# Shaping a nanobody against the molybdopterin synthase sulfur carrier subunit

The starting design is a 123-residue nanobody with no reliably predicted position on its target, the molybdopterin synthase sulfur carrier subunit. All structures and binding effects here are computed, and only experiments could confirm them.

Target sequence: MSVKIIYFAWVREKIGKGEDVIELPAATTTVGQLISHLKRFGEEYEAAFEHENVIRAAINQEHAEHDEPIRNGDEVAFFPPMTGG

Starting nanobody: QLQLQESGPGLVKPSETLSLTCTVSGGSITAGDYYWGWIRQPPGKGLEWIGHILDFRYRFYNPSLENRVTISVDTSKNQFSLKLSSVTAADTAVYYCARASADSIDFLDADYRGQGTLVTVSS

Numbering runs sequentially along each chain rather than following an antibody scheme, and residues belong to the nanobody unless identified as the target's. Its binding loops are CDR1, CDR2 and CDR3. Each trial mutates the template, meaning the best design so far, and is compared with it.

## Trial 1: D55F and A100V

With D55F in CDR2 and A100V in CDR3, the design ranks lower. Both mutations add hydrophobic bulk, but neither version has a dependable placement, so contacts cannot explain the drop.

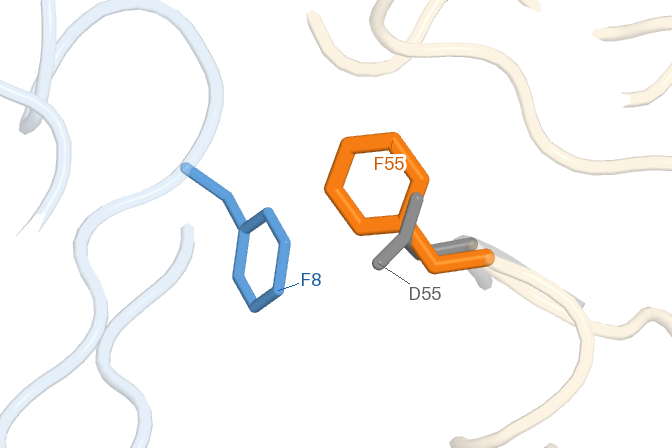
D55F is shown with target F8, with the old side chain gray, the new one orange and target residues blue. Here and below, any dashes link polar atoms that lie close in one sampled model; the text follows the consensus of the predictions, so the two can differ.

## Trial 2: D33L and Y58F

D33L in CDR1 and Y58F in CDR2 are together predicted to be deleterious. One removes a negative charge and the other a hydroxyl. The binding geometry remains unresolved, and both are discarded.

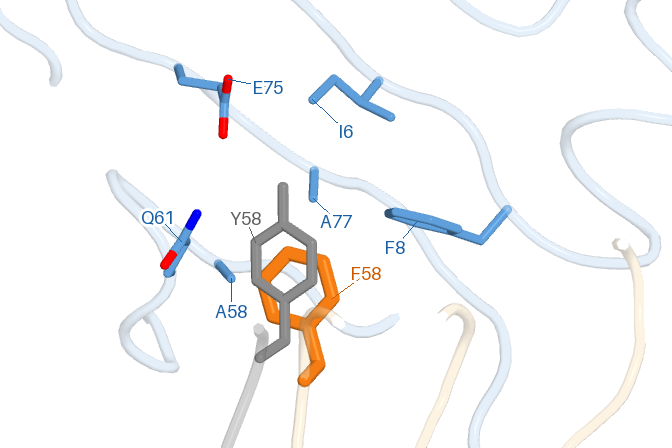
Y58F is shown with target I6, F8, A58, Q61, E75 and A77.

## Trial 3: L54Y

L54Y makes the nanobody less likely to bind, by the model. A branched aliphatic side chain in CDR2 becomes a larger aromatic one, but there is no trustworthy interface against which to interpret the change.

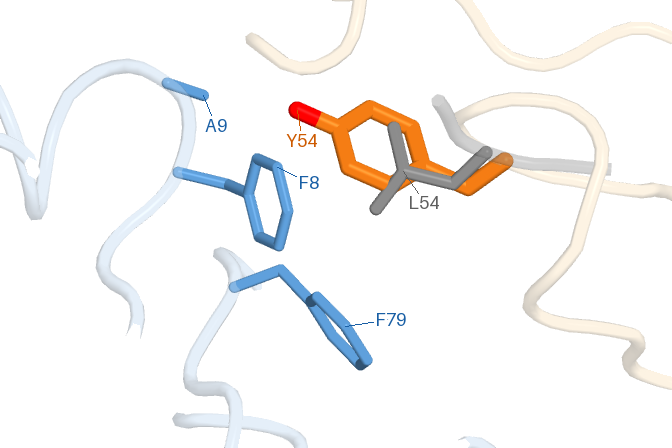
L54Y is shown with target F8, A9 and F79.

## Trial 4: R57Y, Y58H and F60L

Predicted affinity falls with R57Y, Y58H and F60L. CDR2 loses a positive charge and has its aromatic groups rearranged, while its placement stays uncertain. The starting design remains the template.

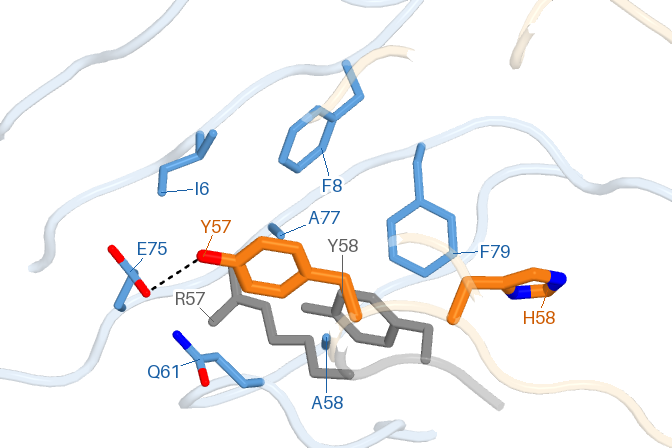
R57Y and Y58H are shown with target I6, F8, A58, Q61, E75, A77 and F79, with the old binder superimposed on the new pose.

## Trial 5: S104G and I105E

S104G and I105E in CDR3 are predicted to be beneficial as a pair, and both enter the template. The nanobody now takes a defined position. G104 grazes target P81 and M82, while E105 hydrogen-bonds with target T83, including a backbone-to-backbone link.

Because this pairing uses the main chain, the gain may reflect loop shape more than glutamate's charge. Neither mutation can be credited separately.

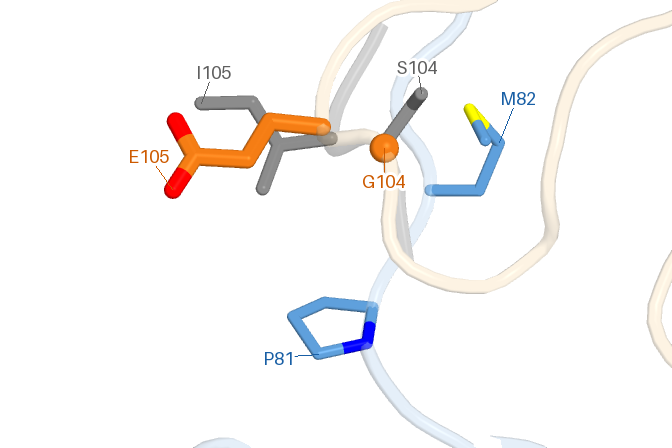
I105E and S104G are shown with target P81 and M82.

## Trial 6: Y58N and D103S

The design carrying Y58N and D103S ranks lower. In the template, Y58 lies against target F8, A58, Q61 and A77 and hydrogen-bonds to target E75. D103 hydrogen-bonds to the backbone of target W10, though it sits near the like charge of target E13.

The variant has no clear placement. Asparagine probably cannot cover the surface that the ring does, and any relief of repulsion by serine is apparently insufficient.

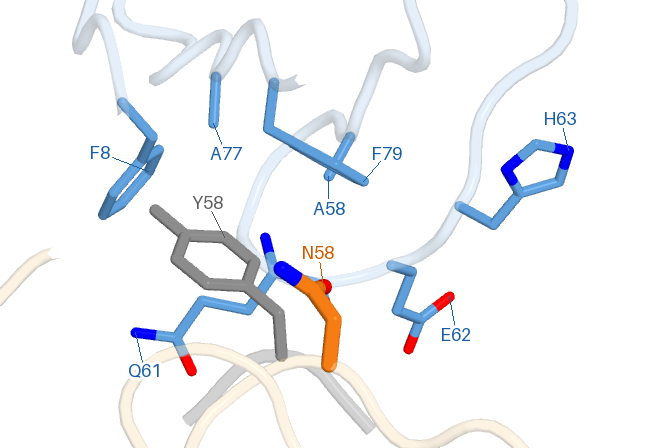
Y58N is shown with target F8, A58, Q61, E62, H63, A77 and F79.

## Trial 7: Y58E and R59G

Predicted affinity falls sharply with Y58E and R59G, and the pose becomes uncertain. R59 only brushes target Q61 in the template, so suspicion rests mainly on Y58E, which removes the ring and could put a negative charge near target E75. Glycine may also loosen CDR2.

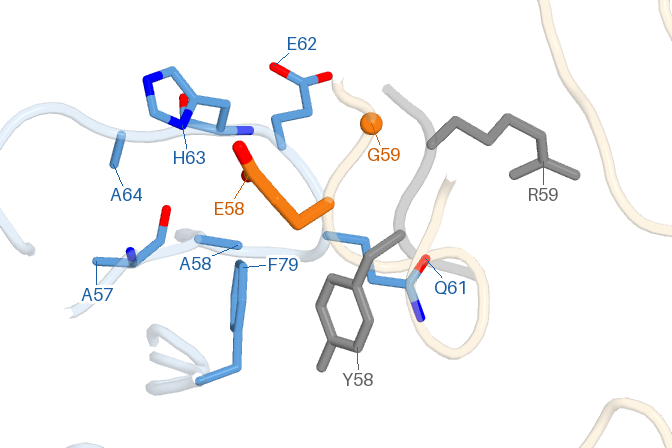
Y58E and R59G are shown with target A57, A58, Q61, E62, H63, A64 and F79.

## Trial 8: I29V, G32E and Y35W

With I29V, G32E and Y35W in CDR1, predicted affinity rises, and all three are carried forward. Position 29 makes no lasting target contact either way. E32 forms a salt bridge with target R12, where glycine had no steady partner.

Y35 rested on target M82, and the larger W35 reaches target F79 too. F60 also gains packing against target R56. Charge pairing and broader hydrophobic coverage are both plausible contributors.

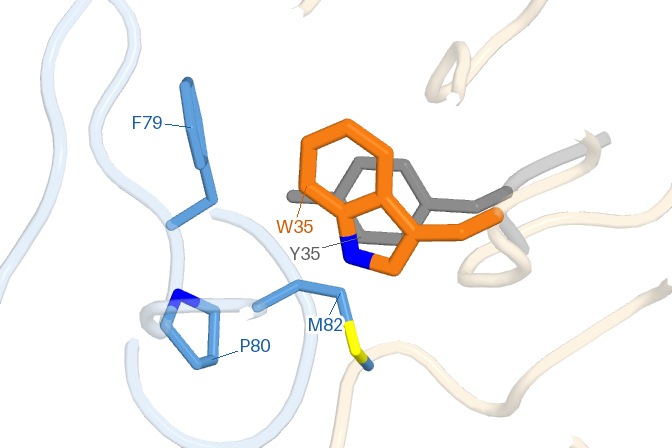
Y35W is shown with target F79, P80 and M82.

## Trial 9: W35F

W35F is predicted to be deleterious. Phenylalanine keeps the contact with target M82 but loses target F79, and F60 parts from target R56. This single mutation isolates the value of tryptophan, which stays. Since tyrosine also missed target F79, the reach of the double ring seems to matter more than aromatic character alone.

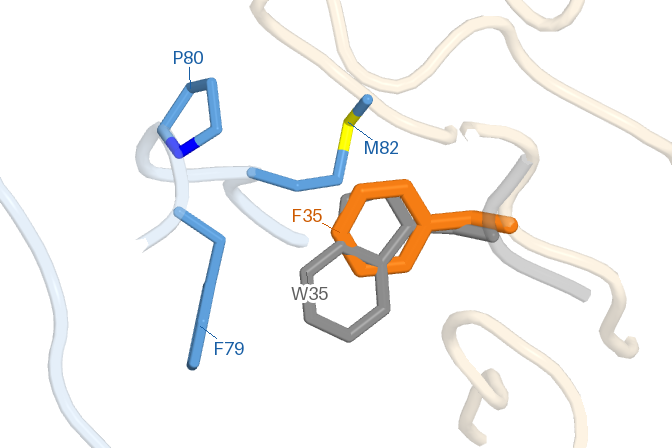
W35F is shown with target F79, P80 and M82.

## Trial 10: D33F

D33F leaves the nanobody far less likely to bind, by the model. D33 rests against target A9, hydrogen-bonds to its backbone and forms a salt bridge with target R12. Phenylalanine's side chain can supply neither polar interaction, which probably explains why the variant loses its defined placement.

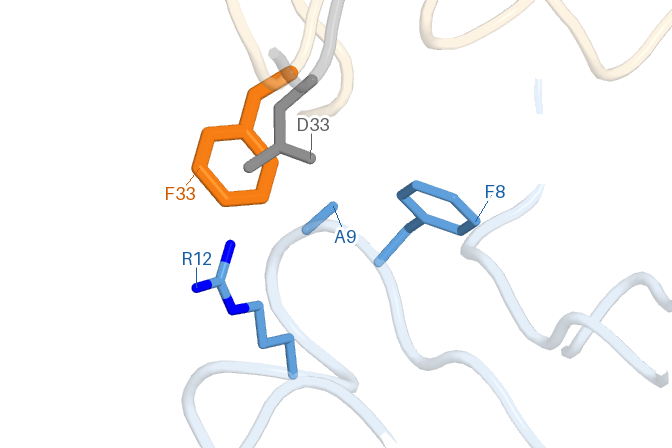
D33F is shown with target F8, A9 and R12.

## Trial 11: A100K and L108P

The combination of A100K and L108P in CDR3 ranks far lower and yields no reliable pose. In the template, A100 lightly meets target M82, and L108 covers target G84 and G85. Lysine may crowd the methionine with a long, charged side chain, while proline may distort the loop. Either could be responsible.

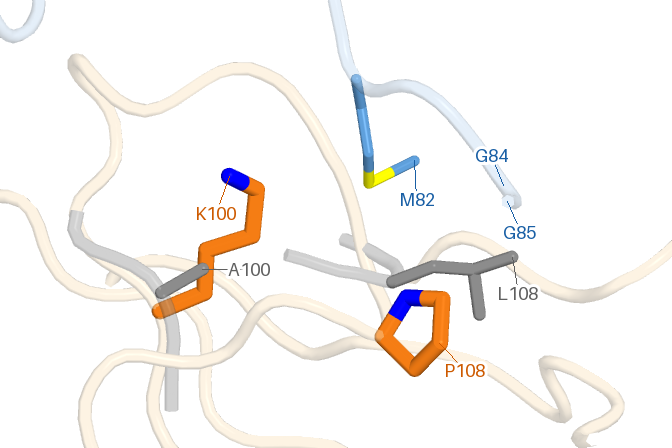
L108P and A100K are shown with target M82, G84 and G85.

## Trial 12: F56G and G104A

F56G and G104A make the design more likely to bind, by the model, and it becomes the template. Position 56 has no stable target contact before or after, and A104 skims target P81 and M82 as glycine did.

The differences lie elsewhere. H52 gains a hydrogen bond to target R56, Y58 extends onto target F79, and D55 leaves target F8. CDR2 appears to settle differently, perhaps helped by glycine's flexibility, although alanine might also steady CDR3.

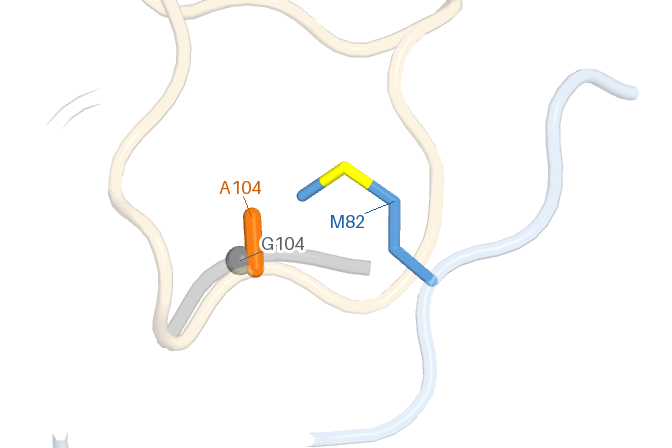
G104A is shown with target M82.

## Trial 13: Y58E and F60I

Y58E with F60I is predicted to be strongly deleterious. In the template, Y58 spans target F8, A58, Q61, A77 and F79 and bonds to target E75, while F60 lies against target R56, H63 and F79. Without these rings, the nanobody cannot be placed reliably. Both trials containing Y58E fare badly, suggesting that this largely strand-built surface suits an aromatic, though neither tests that mutation alone.

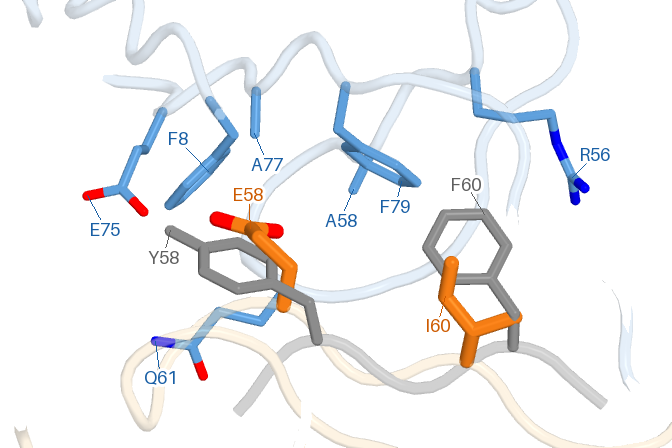
Y58E and F60I are shown with target F8, R56, A58, Q61, E75, A77 and F79.

## Trial 14: W35Y, E105T and D106N

Predicted affinity falls steeply with W35Y, E105T and D106N. W35 touches target R56, F79 and M82 in this template, whereas tyrosine retains only the methionine. H52 and F60 also lose target R56, and Y58 loses target F79. D55 returns to target F8, and D103 approaches the like charge of target E13.

T105 and N106 preserve the hydrogen bonds to target T83 and G85. That points toward W35Y, consistent with trial 9, but removing the two acidic groups may also matter.

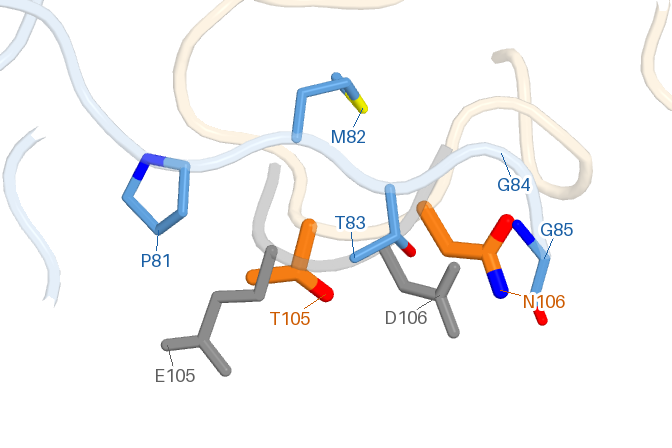
E105T and D106N are shown with target P81, M82, T83, G84 and G85.

## Trial 15: F60V and D103Y

With F60V and D103Y, the design ranks far lower. Valine keeps target H63 and F79 but no longer reaches target R56. Y103 lies against target A9, W10 and E13 and hydrogen-bonds to that glutamate, yet gives up aspartate's bond to the backbone of target W10.

H52 loses its bond to target R56, Y58 leaves target F79, and D55 regains target F8. The tyrosine's new contacts apparently do not make up for the losses.

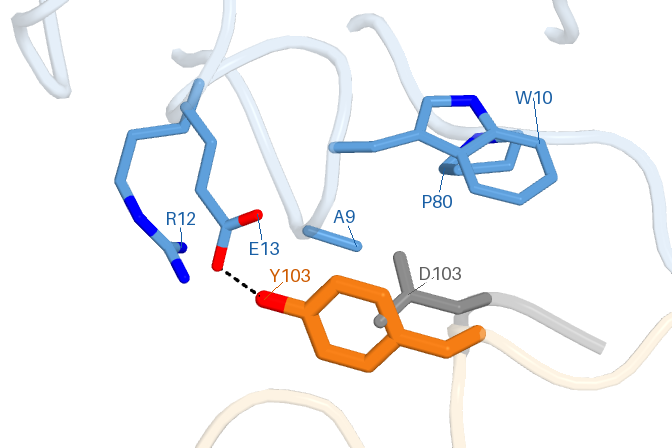
D103Y is shown with target A9, W10, R12, E13 and P80.

## Trial 16: H52F, F60Q and F107M

H52F, F60Q and F107M make binding much less likely, by the model. F52 keeps neither histidine's hydrogen bond to target R56 nor its packing against target M82. Q60 only grazes target R56, F79 and M82, in place of the ring's firmer contacts.

M107 preserves the packing against target M82 and the backbone bond with target T83, although L108 slips off target G85. The CDR2 mutations therefore look the likelier cause.

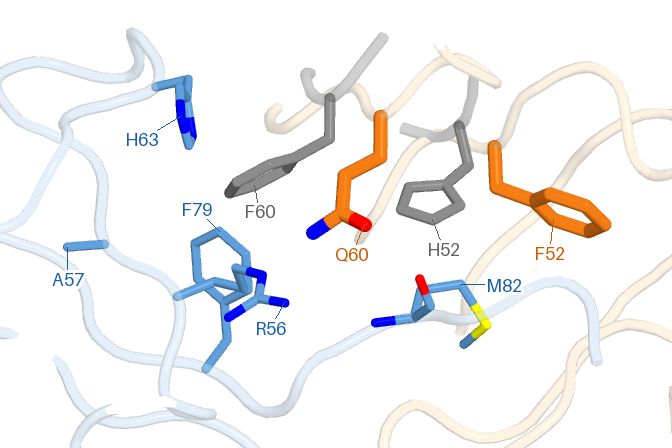
F60Q and H52F are shown with target R56, A57, H63, F79 and M82.

## Trial 17: T30I

T30I in CDR1 is predicted to be beneficial and joins the template. Neither threonine nor isoleucine makes a persistent target contact, so the contacts do not explain the gain. An effect on the loop carrying E32 and D33 is possible but speculative.

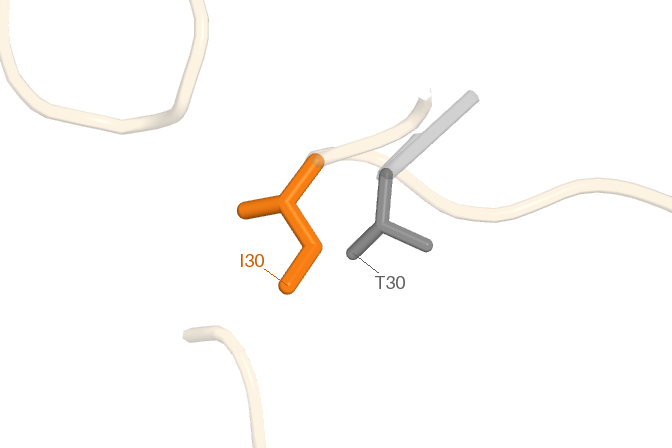
T30I is shown with no target residue close enough to be drawn.

## Trial 18: L108N

L108N is predicted to be roughly neutral, and the template keeps leucine. Packing against target G84 and G85 dwindles to a light touch on target G84. Hydrophobic coverage here thus seems dispensable, hinting that trial 11 reflects proline or lysine more than the missing leucine.

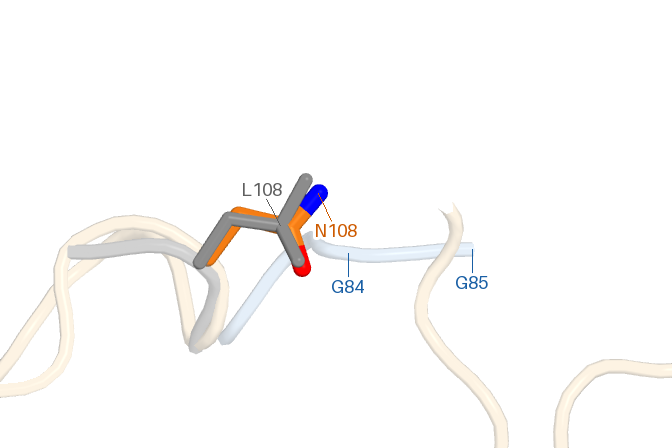
L108N is shown with target G84 and G85.

## Trial 19: G56F, E105D and D106S

Predicted affinity falls a long way with G56F, E105D and D106S. Position 56 still has no steady target partner, and D105 keeps the backbone bonding with target T83. S106 loses the hydrogen bond to target G85 and merely brushes target M82 through G85.

H52 and F60 lose target R56, Y58 loses target F79, and D55 regains target F8. This largely undoes the shift in trial 12, but similar changes occur in trials 14 and 15 with G56 intact, so G56F cannot be singled out.

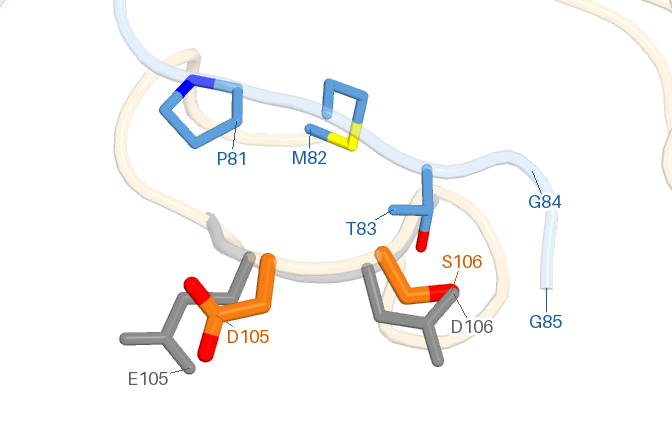
E105D and D106S are shown with target P81, M82, T83, G84 and G85.

## The resulting design

The best design is the template from trial 17, carrying I29V, T30I, G32E, Y35W, F56G, S104A and I105E relative to the start. It ranks far higher than the starting nanobody, and its interface is predicted with moderate confidence.

Final sequence: QLQLQESGPGLVKPSETLSLTCTVSGGSVIAEDYWWGWIRQPPGKGLEWIGHILDGRYRFYNPSLENRVTISVDTSKNQFSLKLSSVTAADTAVYYCARASADAEDFLDADYRGQGTLVTVSS

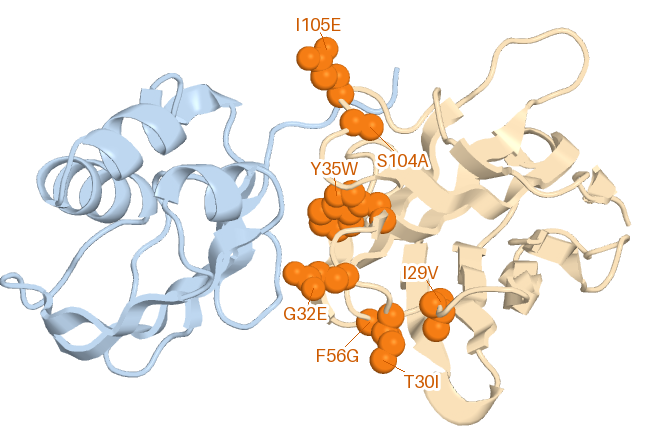
The whole final complex is shown with the target pale blue, the binder pale orange and side chains that differ from the start as orange spheres.

## What this target wants from a binder

The predictions favor aromatic coverage of the target's strand surface and nearby M82. Tryptophan at binder position 35, spanning target F79 and M82, has the most direct support. Y58 combines broad packing with a hydrogen bond to target E75, while F60 and H52 engage target R56, although their evidence comes from combined mutations. L54 adds aliphatic packing against target F8 and F79.

Around target A9, W10 and R12, the predictions favor acidic side chains. D33 is the clearest case, with E32 sharing target R12 and D103 bonding to the backbone of target W10.

Along the target's tail, the favored design pairs the backbones of E105 and F107 with target T83, bonds D106 to target G85 and rests framework W49 against target G84. It keeps small residues at positions 56, 100 and 104, while position 108 tolerates asparagine.

The predictions argue against shrinking W35 or making D33 hydrophobic. Less directly, they disfavor removing the rings at 58 and 60, and introducing lysine at 100 together with proline at 108. Keeping the tail's backbone bonds appears insufficient when the neighboring aromatic contacts are lost.